# Minibinder variants against the molybdopterin synthase catalytic subunit

A tryptophan on a β-strand marks this site on the molybdopterin synthase catalytic subunit from Alphaproteobacteria, the target of a 94-residue helical minibinder. Nothing here was measured: every structure and every effect on binding is a prediction.

Target sequence: MSQNFFVNISEDFLSVQKAIDFVDAKENGAADIFVGKVRNHNLGKEVTAVTYDAFTPLACNVMKKLCEEVIEKFGSQLRCYIEHYKGRLEIGGISVIIAVGSPHRDVSFKACRYLIEELKVRVPVWKQEHYVDGDANWLNGQALVEEK

Starting binder: GFAGFLRKILRVTEELARRARASKDLDEKAALAEQGEENAKKNVRFLKLYRIDAKEHGEPVDEEKVEEAMRYLREQARIGKRMAREAKEERARQ

This is the structural model for those sequences.
């Protein structure tokens, strides 16, 4: 039987088109897609990059459970996609894609929202923001250590 | 493995605490301390999830180290909450 979900922690750049293609089906009239990106500021400071880390075995197991939960809650015809980036991303880079395809828009919106909110709480991903005003970050070699 | 997972949790937790302590900007300090509290609480949940996942997959769990890590993380959450409150109170007096 084909799986109705895809989950991954990726060291390669994420593709919105891959997510769209996965959740597409003839019987699905709606898709909701959330794209998380690296912003150029945080705490009033300019951000130059973000490094994401993840504990991949647990992260993938939890993401699989999240997809199984929404499929059980909202119907076996849902198709769900969750992919999170691991590594260094520059401004505008895509950190996470969540997509849900379903027969009707209400269901896809609700399921997508559930996945977004539960991912933030349950999936072991950590981020470290890199700043331009970082004499302290730069002088102690923090960025070099974090990139290793 | 568990050691690798724990290492990631502790490294992130300690880095946020260090940055909050070192910050001279009270708004930044409060925000970093709040992030530290939230991160520590999340990491307690991740440890609980790791324990469940390991049991489900038949993998051994060092329960003493899990409990020790959770105690440490809960203390870090309390420290972060206090630091954020104190930074906000000092900022308000300026």
């Amino acid at each position: 039987m084909s799986q109705n979900f895809f989950v991954n922690i990726s060291e390669d750049f994420l593709s919105v088109q891959k997510a769209i293609d996965f959740v597409d089906a003839k019987e699905n009239g709606a898709a909701d897609i959330f794209v998380g990106k690296v912003r150029n500021h945080n705490l009033g400071k300019e951000v130059t990059a973000v490094t994401y880390d993840a504990f991949t075995p647990l992260a993938c197991n939890v993401m699989k459970k999240l997809c199984e939960e929404v499929i059980e809650k909202f119907g076996s015809q849902l198709r769900c996609y969750i992919e999170h980036y691991k590594g260094r991303l520059e401004i505008g880079g895509i950190s996470v894609i969540i997509a849900v395809g379903s027969p009707h828009r209400d269901v896809s919106f609700k399921a997508c929202r559930y996945l977004i909110e539960e991912l933030k709480v349950r999936v072991p991903v950590w981020k470290q923001e890199h700043y331009v005003d970082g004499d302290a970050n730069w002088l102690n070699g923090q960025a070099l250590v974090e990139e290793k | 493995g568990f050691a690798g997972f724990l290492r990631k949790i502790l490294r992130v937790t300690e880095e946020l605490a260090r940055r909050a302590r070192a910050s001279k900007d009270l708004d930044e300090k409060a925000a970093l301390a709040e992030q530290g509290e939230e991160n520590a609480k999340k990491n307690v949940r991740f440890l609980k999830l790791y324990r469940i996942d390991a049991k489900e997959h038949g993998e051994p769990v060092d329960e003493e180290k899990v409990e020790e890590a959770m105690r440490y993380l809960r203390e870090q959450a309390r420290i972060g909450k206090r630091m954020a409150r104190e930074a906000k109170e000092e900022r308000a007096r300026q």

In the starting model, binder helix 1 laid Lys8 and Val12 against that tryptophan, Trp126, and Phe5 against target Phe55 and Leu58. On helix 2, Phe46 covered target Arg122, Val123, Pro124 and Trp126. Each round mutated the current lead, meaning the best design up to that point.

## R45M

The binder received R45M in helix 2, and predicted binding was essentially unchanged. Arg45 had rested on target Val121, which methionine only grazed. The binder shifted, separating its Lys8 from target Phe55 and its Tyr50 from target Leu58, at no evident cost. The starting design remained the current lead.

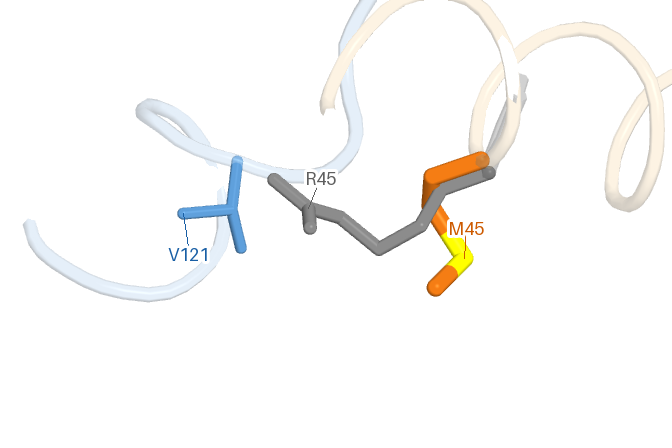
R45M beside target Val121, with the old side chain in gray, the new one in orange and the target in blue. Dashes in these pictures mark polar contacts in a single prediction; the text follows the consensus of the predictions, so the two can differ.

## R11G

The R11G variant's predicted affinity probably stayed level with the current lead. Neither arginine nor glycine at this helix 1 position held a lasting target contact, which may explain the tolerance. The mutation was not kept.

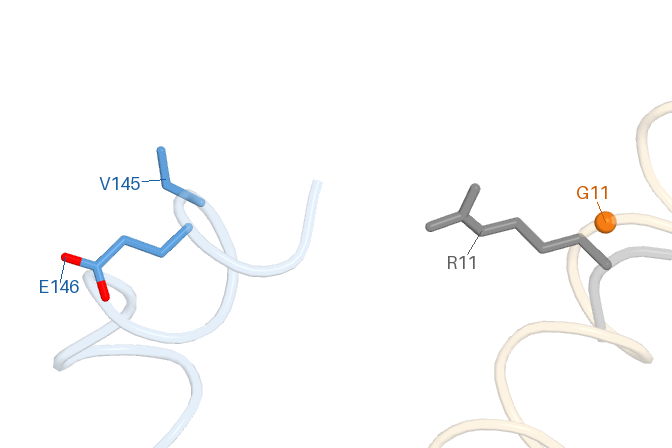
R11G with target Val145 and Glu146.

## K42I and R45I

Next came K42I and R45I, which together raised computed affinity above the current lead. Binder Lys42 had hydrogen-bonded to the backbone of target Lys120, whereas Ile42 sat against target Val121. Ile45 only brushed that valine. The binder shifted, bringing its Val12 onto target Trp138 and Leu139, and its Leu16 onto Leu139 too.

Added nonpolar contact may explain the gain, though neither mutation was tested alone. Both were carried forward.

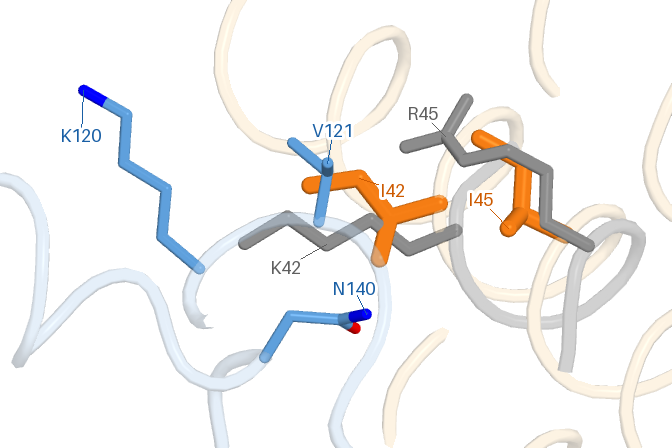
K42I and R45I with target Lys120, Val121 and Asn140.

## F5E

Helix 1 was given F5E, and the result was a steep decline in predicted binding. Binder Phe5 had lain against target Phe55 and Trp126, but glutamate reached only Phe55. Binder Lys8 also left Trp126. A carboxylate is costly to strip of water and was probably a poor substitute for a ring among these aromatics.

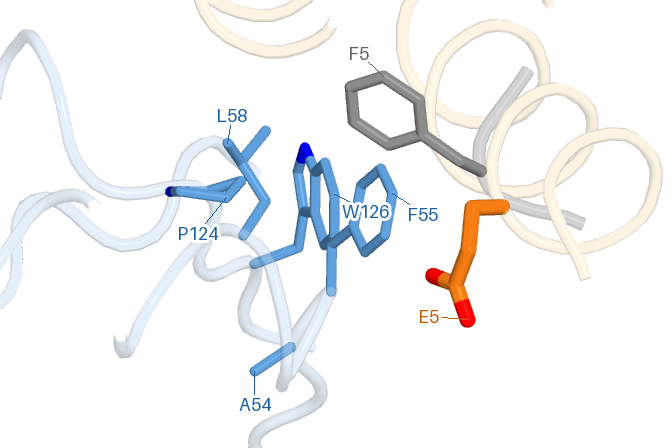
F5E with target Phe55, Leu58, Pro124 and Trp126.

## R19Y

Modelled affinity for R19Y was probably on a par with the current lead. In helix 1, Arg19 had leaned on target Asn137. In a shifted pose, tyrosine hydrogen-bonded to the backbone of target Leu139 and met Asn140 and Gly141, while binder Val12 lost Leu139. The exchanges apparently balanced, and Arg19 stayed.

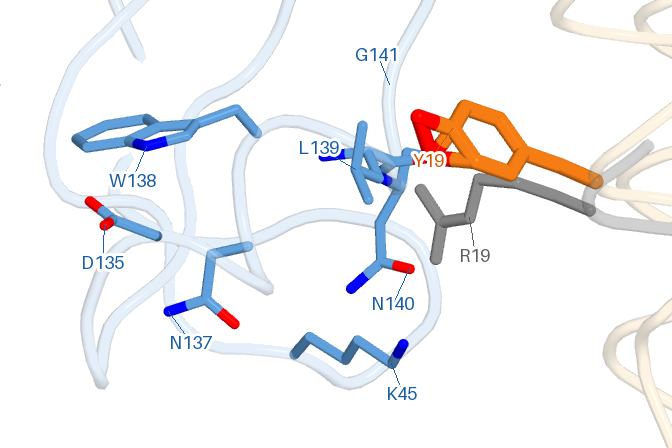
R19Y with target Asn137, Leu139, Asn140 and Gly141.

## K8Y

With K8Y, expected affinity fell far below the current lead. Tyrosine still lay against target Asp53 and Trp126, but could not reproduce the lysine's salt bridge to Asp53. Binder Val12 also came off Trp126. Lysine probably suited this spot because it offered both a hydrocarbon stem for the ring and a positive tip for the acid.

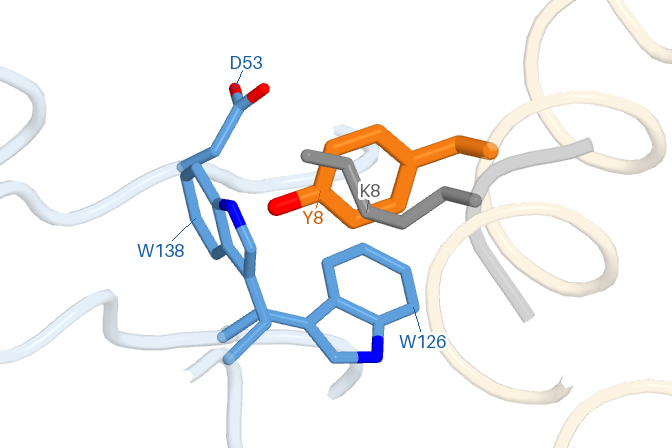
K8Y with target Asp53, Trp126 and Trp138.

## N39E, N43M and H57N

Helix 2 took N39E, N43M and H57N, and predicted binding declined. Binder Asn39 had touched target Asn140, and binder Asn43 had hydrogen-bonded to it. Glu39 found no stable partner, Met43 only skimmed target Trp126, and position 57 stayed marginal to target Asn61. The pose also moved, costing helix 1 its packing against target Trp138 and Leu139. No single mutation could be blamed.

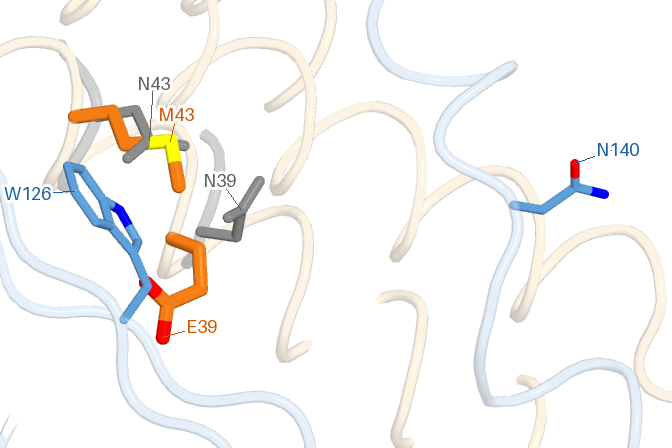
N43M and N39E with target Trp126 and Asn140.

## E28K, L49D and Y50F

The variant with E28K, L49D and Y50F probably sank below the current lead in computed affinity. Binder position 28 had no steady contact either way, and Phe50 met target Phe55 as tyrosine had. The clearest change was at binder position 49, where leucine had rested on target Arg122 and aspartate met Val62 instead. Placing a charge against valine may have been the penalty.

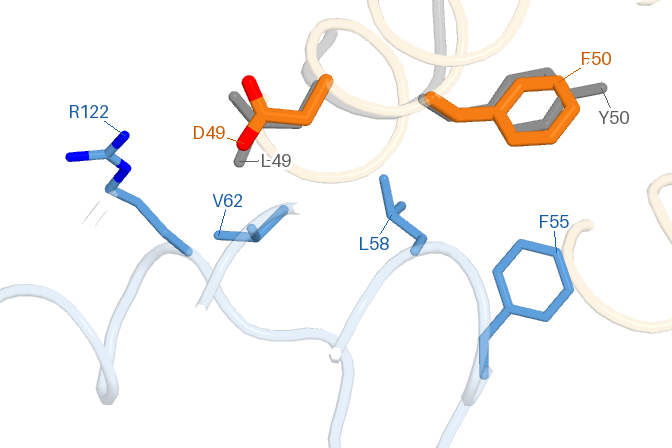
L49D and Y50F with target Phe55, Leu58, Val62 and Arg122.

## N39T

In the case of N39T, predicted affinity was neither raised nor lowered appreciably. Threonine, small and polar like asparagine, preserved the contact with target Asn140. The current lead stood.

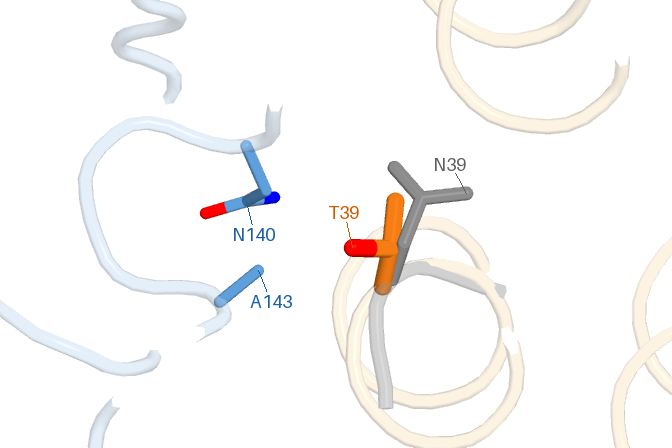
N39T with target Asn140 and Ala143.

## N39F

A second mutation at that position, N39F, brought a decline in modelled binding. The new ring settled on target Trp126 instead of Asn140. Binder Lys8 and Val12 both lost their packing on the tryptophan, suggesting that the larger side chain competed with helix 1 for the same surface.

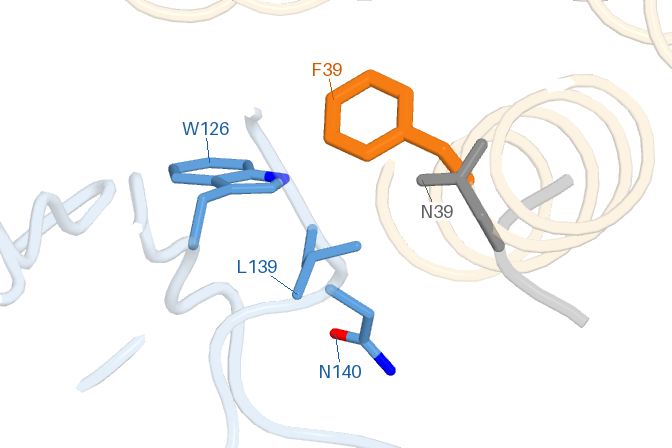
N39F with target Trp126, Leu139 and Asn140.

## K8L, R19K and H57A

Predicted affinity for K8L with R19K and H57A probably dropped below the current lead. Binder Leu8 stayed against target Asp53 and Trp126 but had no salt bridge. Binder Lys19 paired with target Asp135 and hydrogen-bonded to the Ala136 backbone, while Ala57 gave up a faint contact with target Asn61. The new polar contacts seemingly could not make up for losing the charge at position 8.

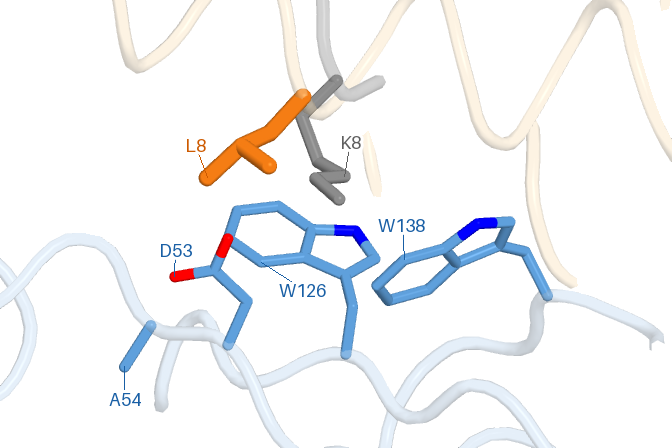
K8L with target Asp53, Ala54, Trp126 and Trp138.

## K8F, V12L and F46W

The next round combined K8F, V12L and F46W, and expected affinity was lowered. Binder Phe8 kept target Trp126 but lost Asp53. Binder Val12 had touched target Trp126, Trp138 and Leu139, whereas leucine scarcely reached Asn140. Binder Trp46 retained the phenylalanine's partners and added a hydrogen bond to the backbone of target Val121. The lost contacts lay mostly on helix 1, making it the likelier source of the decline.

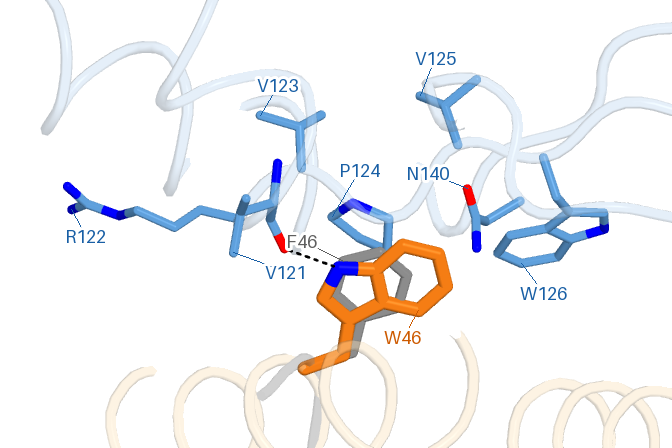
F46W with target Val121 through Trp126.

## N39Y and E56W

The binder received N39Y and E56W, and predicted binding declined sharply. Its Asn39 had touched target Asn140, and its Glu56 had formed a salt bridge with target Lys65. The variant could not be placed reliably on the target, so no new contacts were available to explain the result.

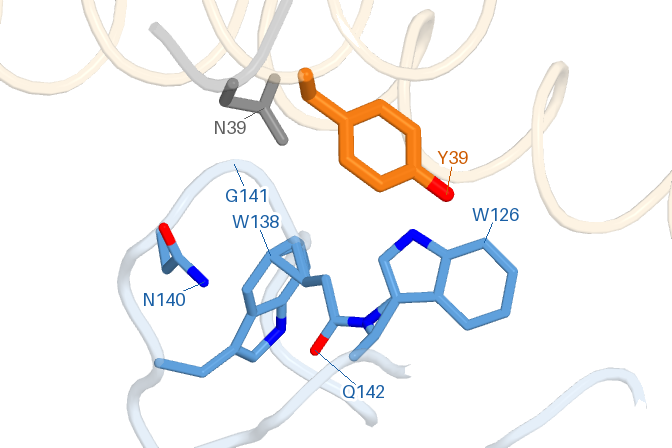
N39Y with target Trp126, Trp138 and Asn140.

## E15M, N43S and F46Y

With E15M, N43S and F46Y, computed affinity probably rose above the current lead. Binder Tyr46 kept the ring contacts with target Arg122, Val123, Pro124 and Trp126, and added a hydrogen bond to the Val123 backbone. Met15 and Ser43 had no lasting partners, giving up, respectively, light contact with target Asn137 and Trp138 and a hydrogen bond to target Asn140. Binder Arg11 gained a salt bridge to target Asp53.

The backbone bond was a plausible contributor, but its effect was not isolated. All three mutations entered the current lead.

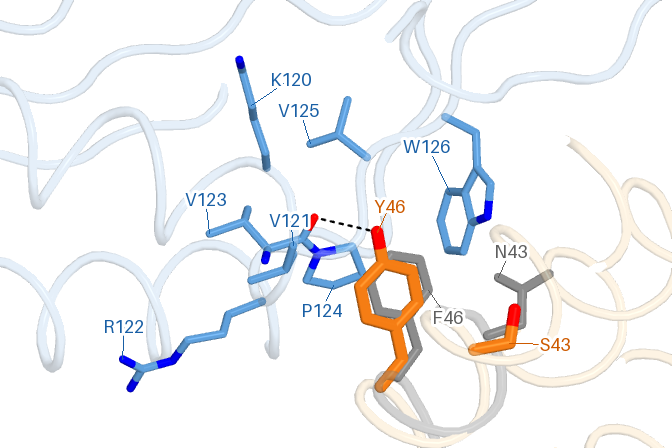
F46Y and N43S with target Lys120 through Trp126.

## K8W, N39M and D53F

Next were K8W, N39M and D53F, which lowered modelled affinity relative to the current lead. The binder adopted a different pose. Its Trp8 lay on target Arg122, Val123, Pro124 and Trp126, without the lysine's salt bridge, and its Met39 grazed target Val121 and Arg122. The binder's own Asp53 had touched target Leu58 and hydrogen-bonded to Asn61; phenylalanine met Phe55 and Pro57 instead. Removing these polar anchors may have let the binder reorient.

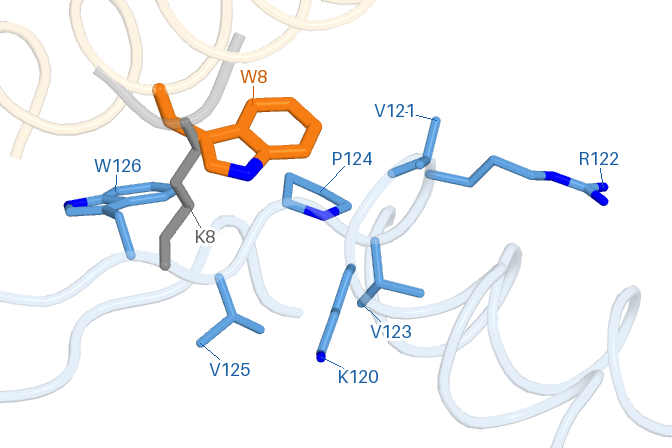
K8W with target Lys120 through Trp126, the old binder overlaid on the new pose.

## E38K, N39Y and L49Y

Helix 2 was given E38K, N39Y and L49Y, and the outcome was a large loss in predicted binding. Position 38 made no steady contact before or after. Binder Tyr39 reached target Trp126 and Trp138 as the pose shifted and binder Val12 left Trp126, echoing N39F. Binder Tyr49 traded the leucine's packing on target Arg122 for glancing contacts with Leu58, Val121 and Arg122. Either ring may have been too bulky.

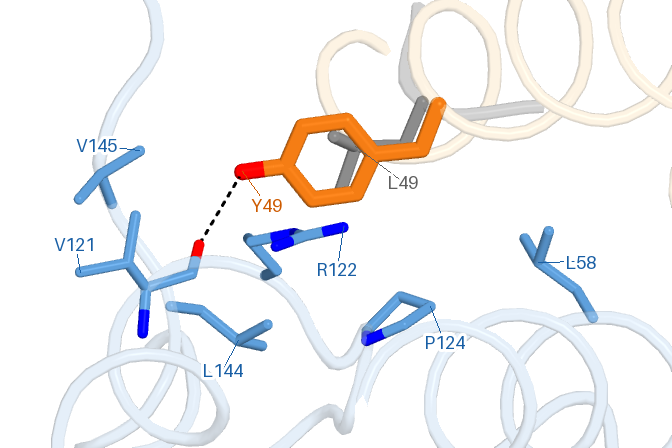
L49Y with target Leu58, Val121 and Arg122, the old binder overlaid on the new pose.

## I9M, R19K and E38I

The expected affinity of the I9M, R19K and E38I variant probably sank far below the current lead. Binder Met9 engaged target Trp126 more fully than isoleucine had, Lys19 picked up target Asn137, and Ile38 had no partner. The binder shifted, parting its Phe5 from target Leu58 and its Arg11 from target Asp53. These modest changes did not explain so large a drop.

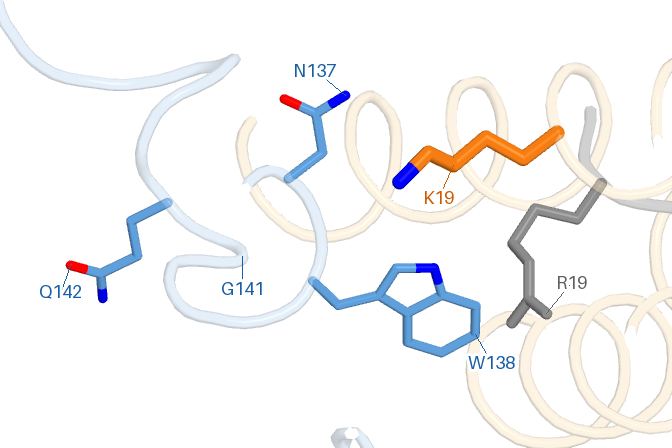
R19K with target Asn137, Trp138, Gly141 and Gln142.

## Y46W

With Y46W, predicted affinity was raised over the current lead. Tryptophan covered target Arg122, Val123, Pro124 and Trp126 as tyrosine had, but hydrogen-bonded to the backbone of Val121 instead of Val123. The gain came despite the loss of binder Arg11's salt bridge. The broader indole, with its NH donor, probably fitted this stretch better, which also suggests that K8F or V12L lay behind the earlier decline involving Trp46. The mutation was kept.

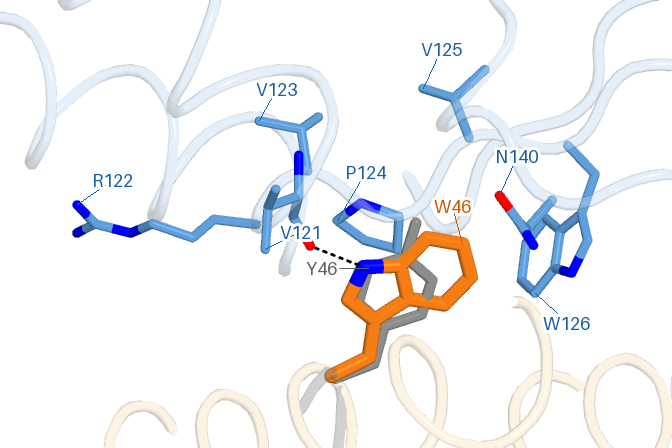
Y46W with target Val121 through Trp126.

## E15M, K42I, N43S, R45I and F46W together

The best design overall carried these five mutations, and its predicted binding ranked far above the start, with a confidently modelled interface.

Final binder: GFAGFLRKILRVTEMLARRARASKDLDEKAALAEQGEENAKISVIWLKLYRIDAKEHGEPVDEEKVEEAMRYLREQARIGKRMAREAKEERARQ

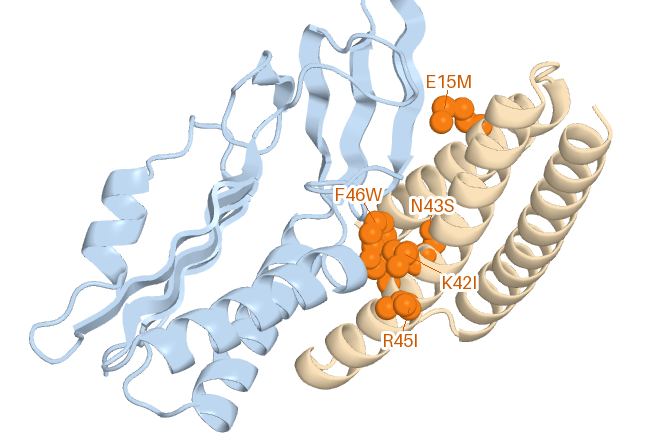
The final complex, with the target in pale blue, the binder in pale orange and side chains that differ from the start as orange spheres.

The predictions favored a binder that gathered Phe5, Lys8, Val12 and Trp46 around target Trp126. Position 46 did best with a large aromatic able to hydrogen-bond to the target backbone. Position 5 suited a nonpolar ring beside target Phe55, and position 8 a lysine paired with target Asp53.

Along helix 2, the favored design had isoleucines at 42 and 45, although only Ile45 finally rested on target Val121. Binder Leu49 lay on target Arg122 and Tyr50 on target Phe55. Two binder acids completed the interface: Asp53 hydrogen-bonded to target Asn61, and Glu56 paired with target Lys65.

The predictions argued against an acid at binder position 5, removing the charge at 8, and an aromatic at 39 that could crowd helix 1 off target Trp126. Replacements at binder positions 12, 49, 53 and 56 also fared poorly, though only ever in combination with other mutations.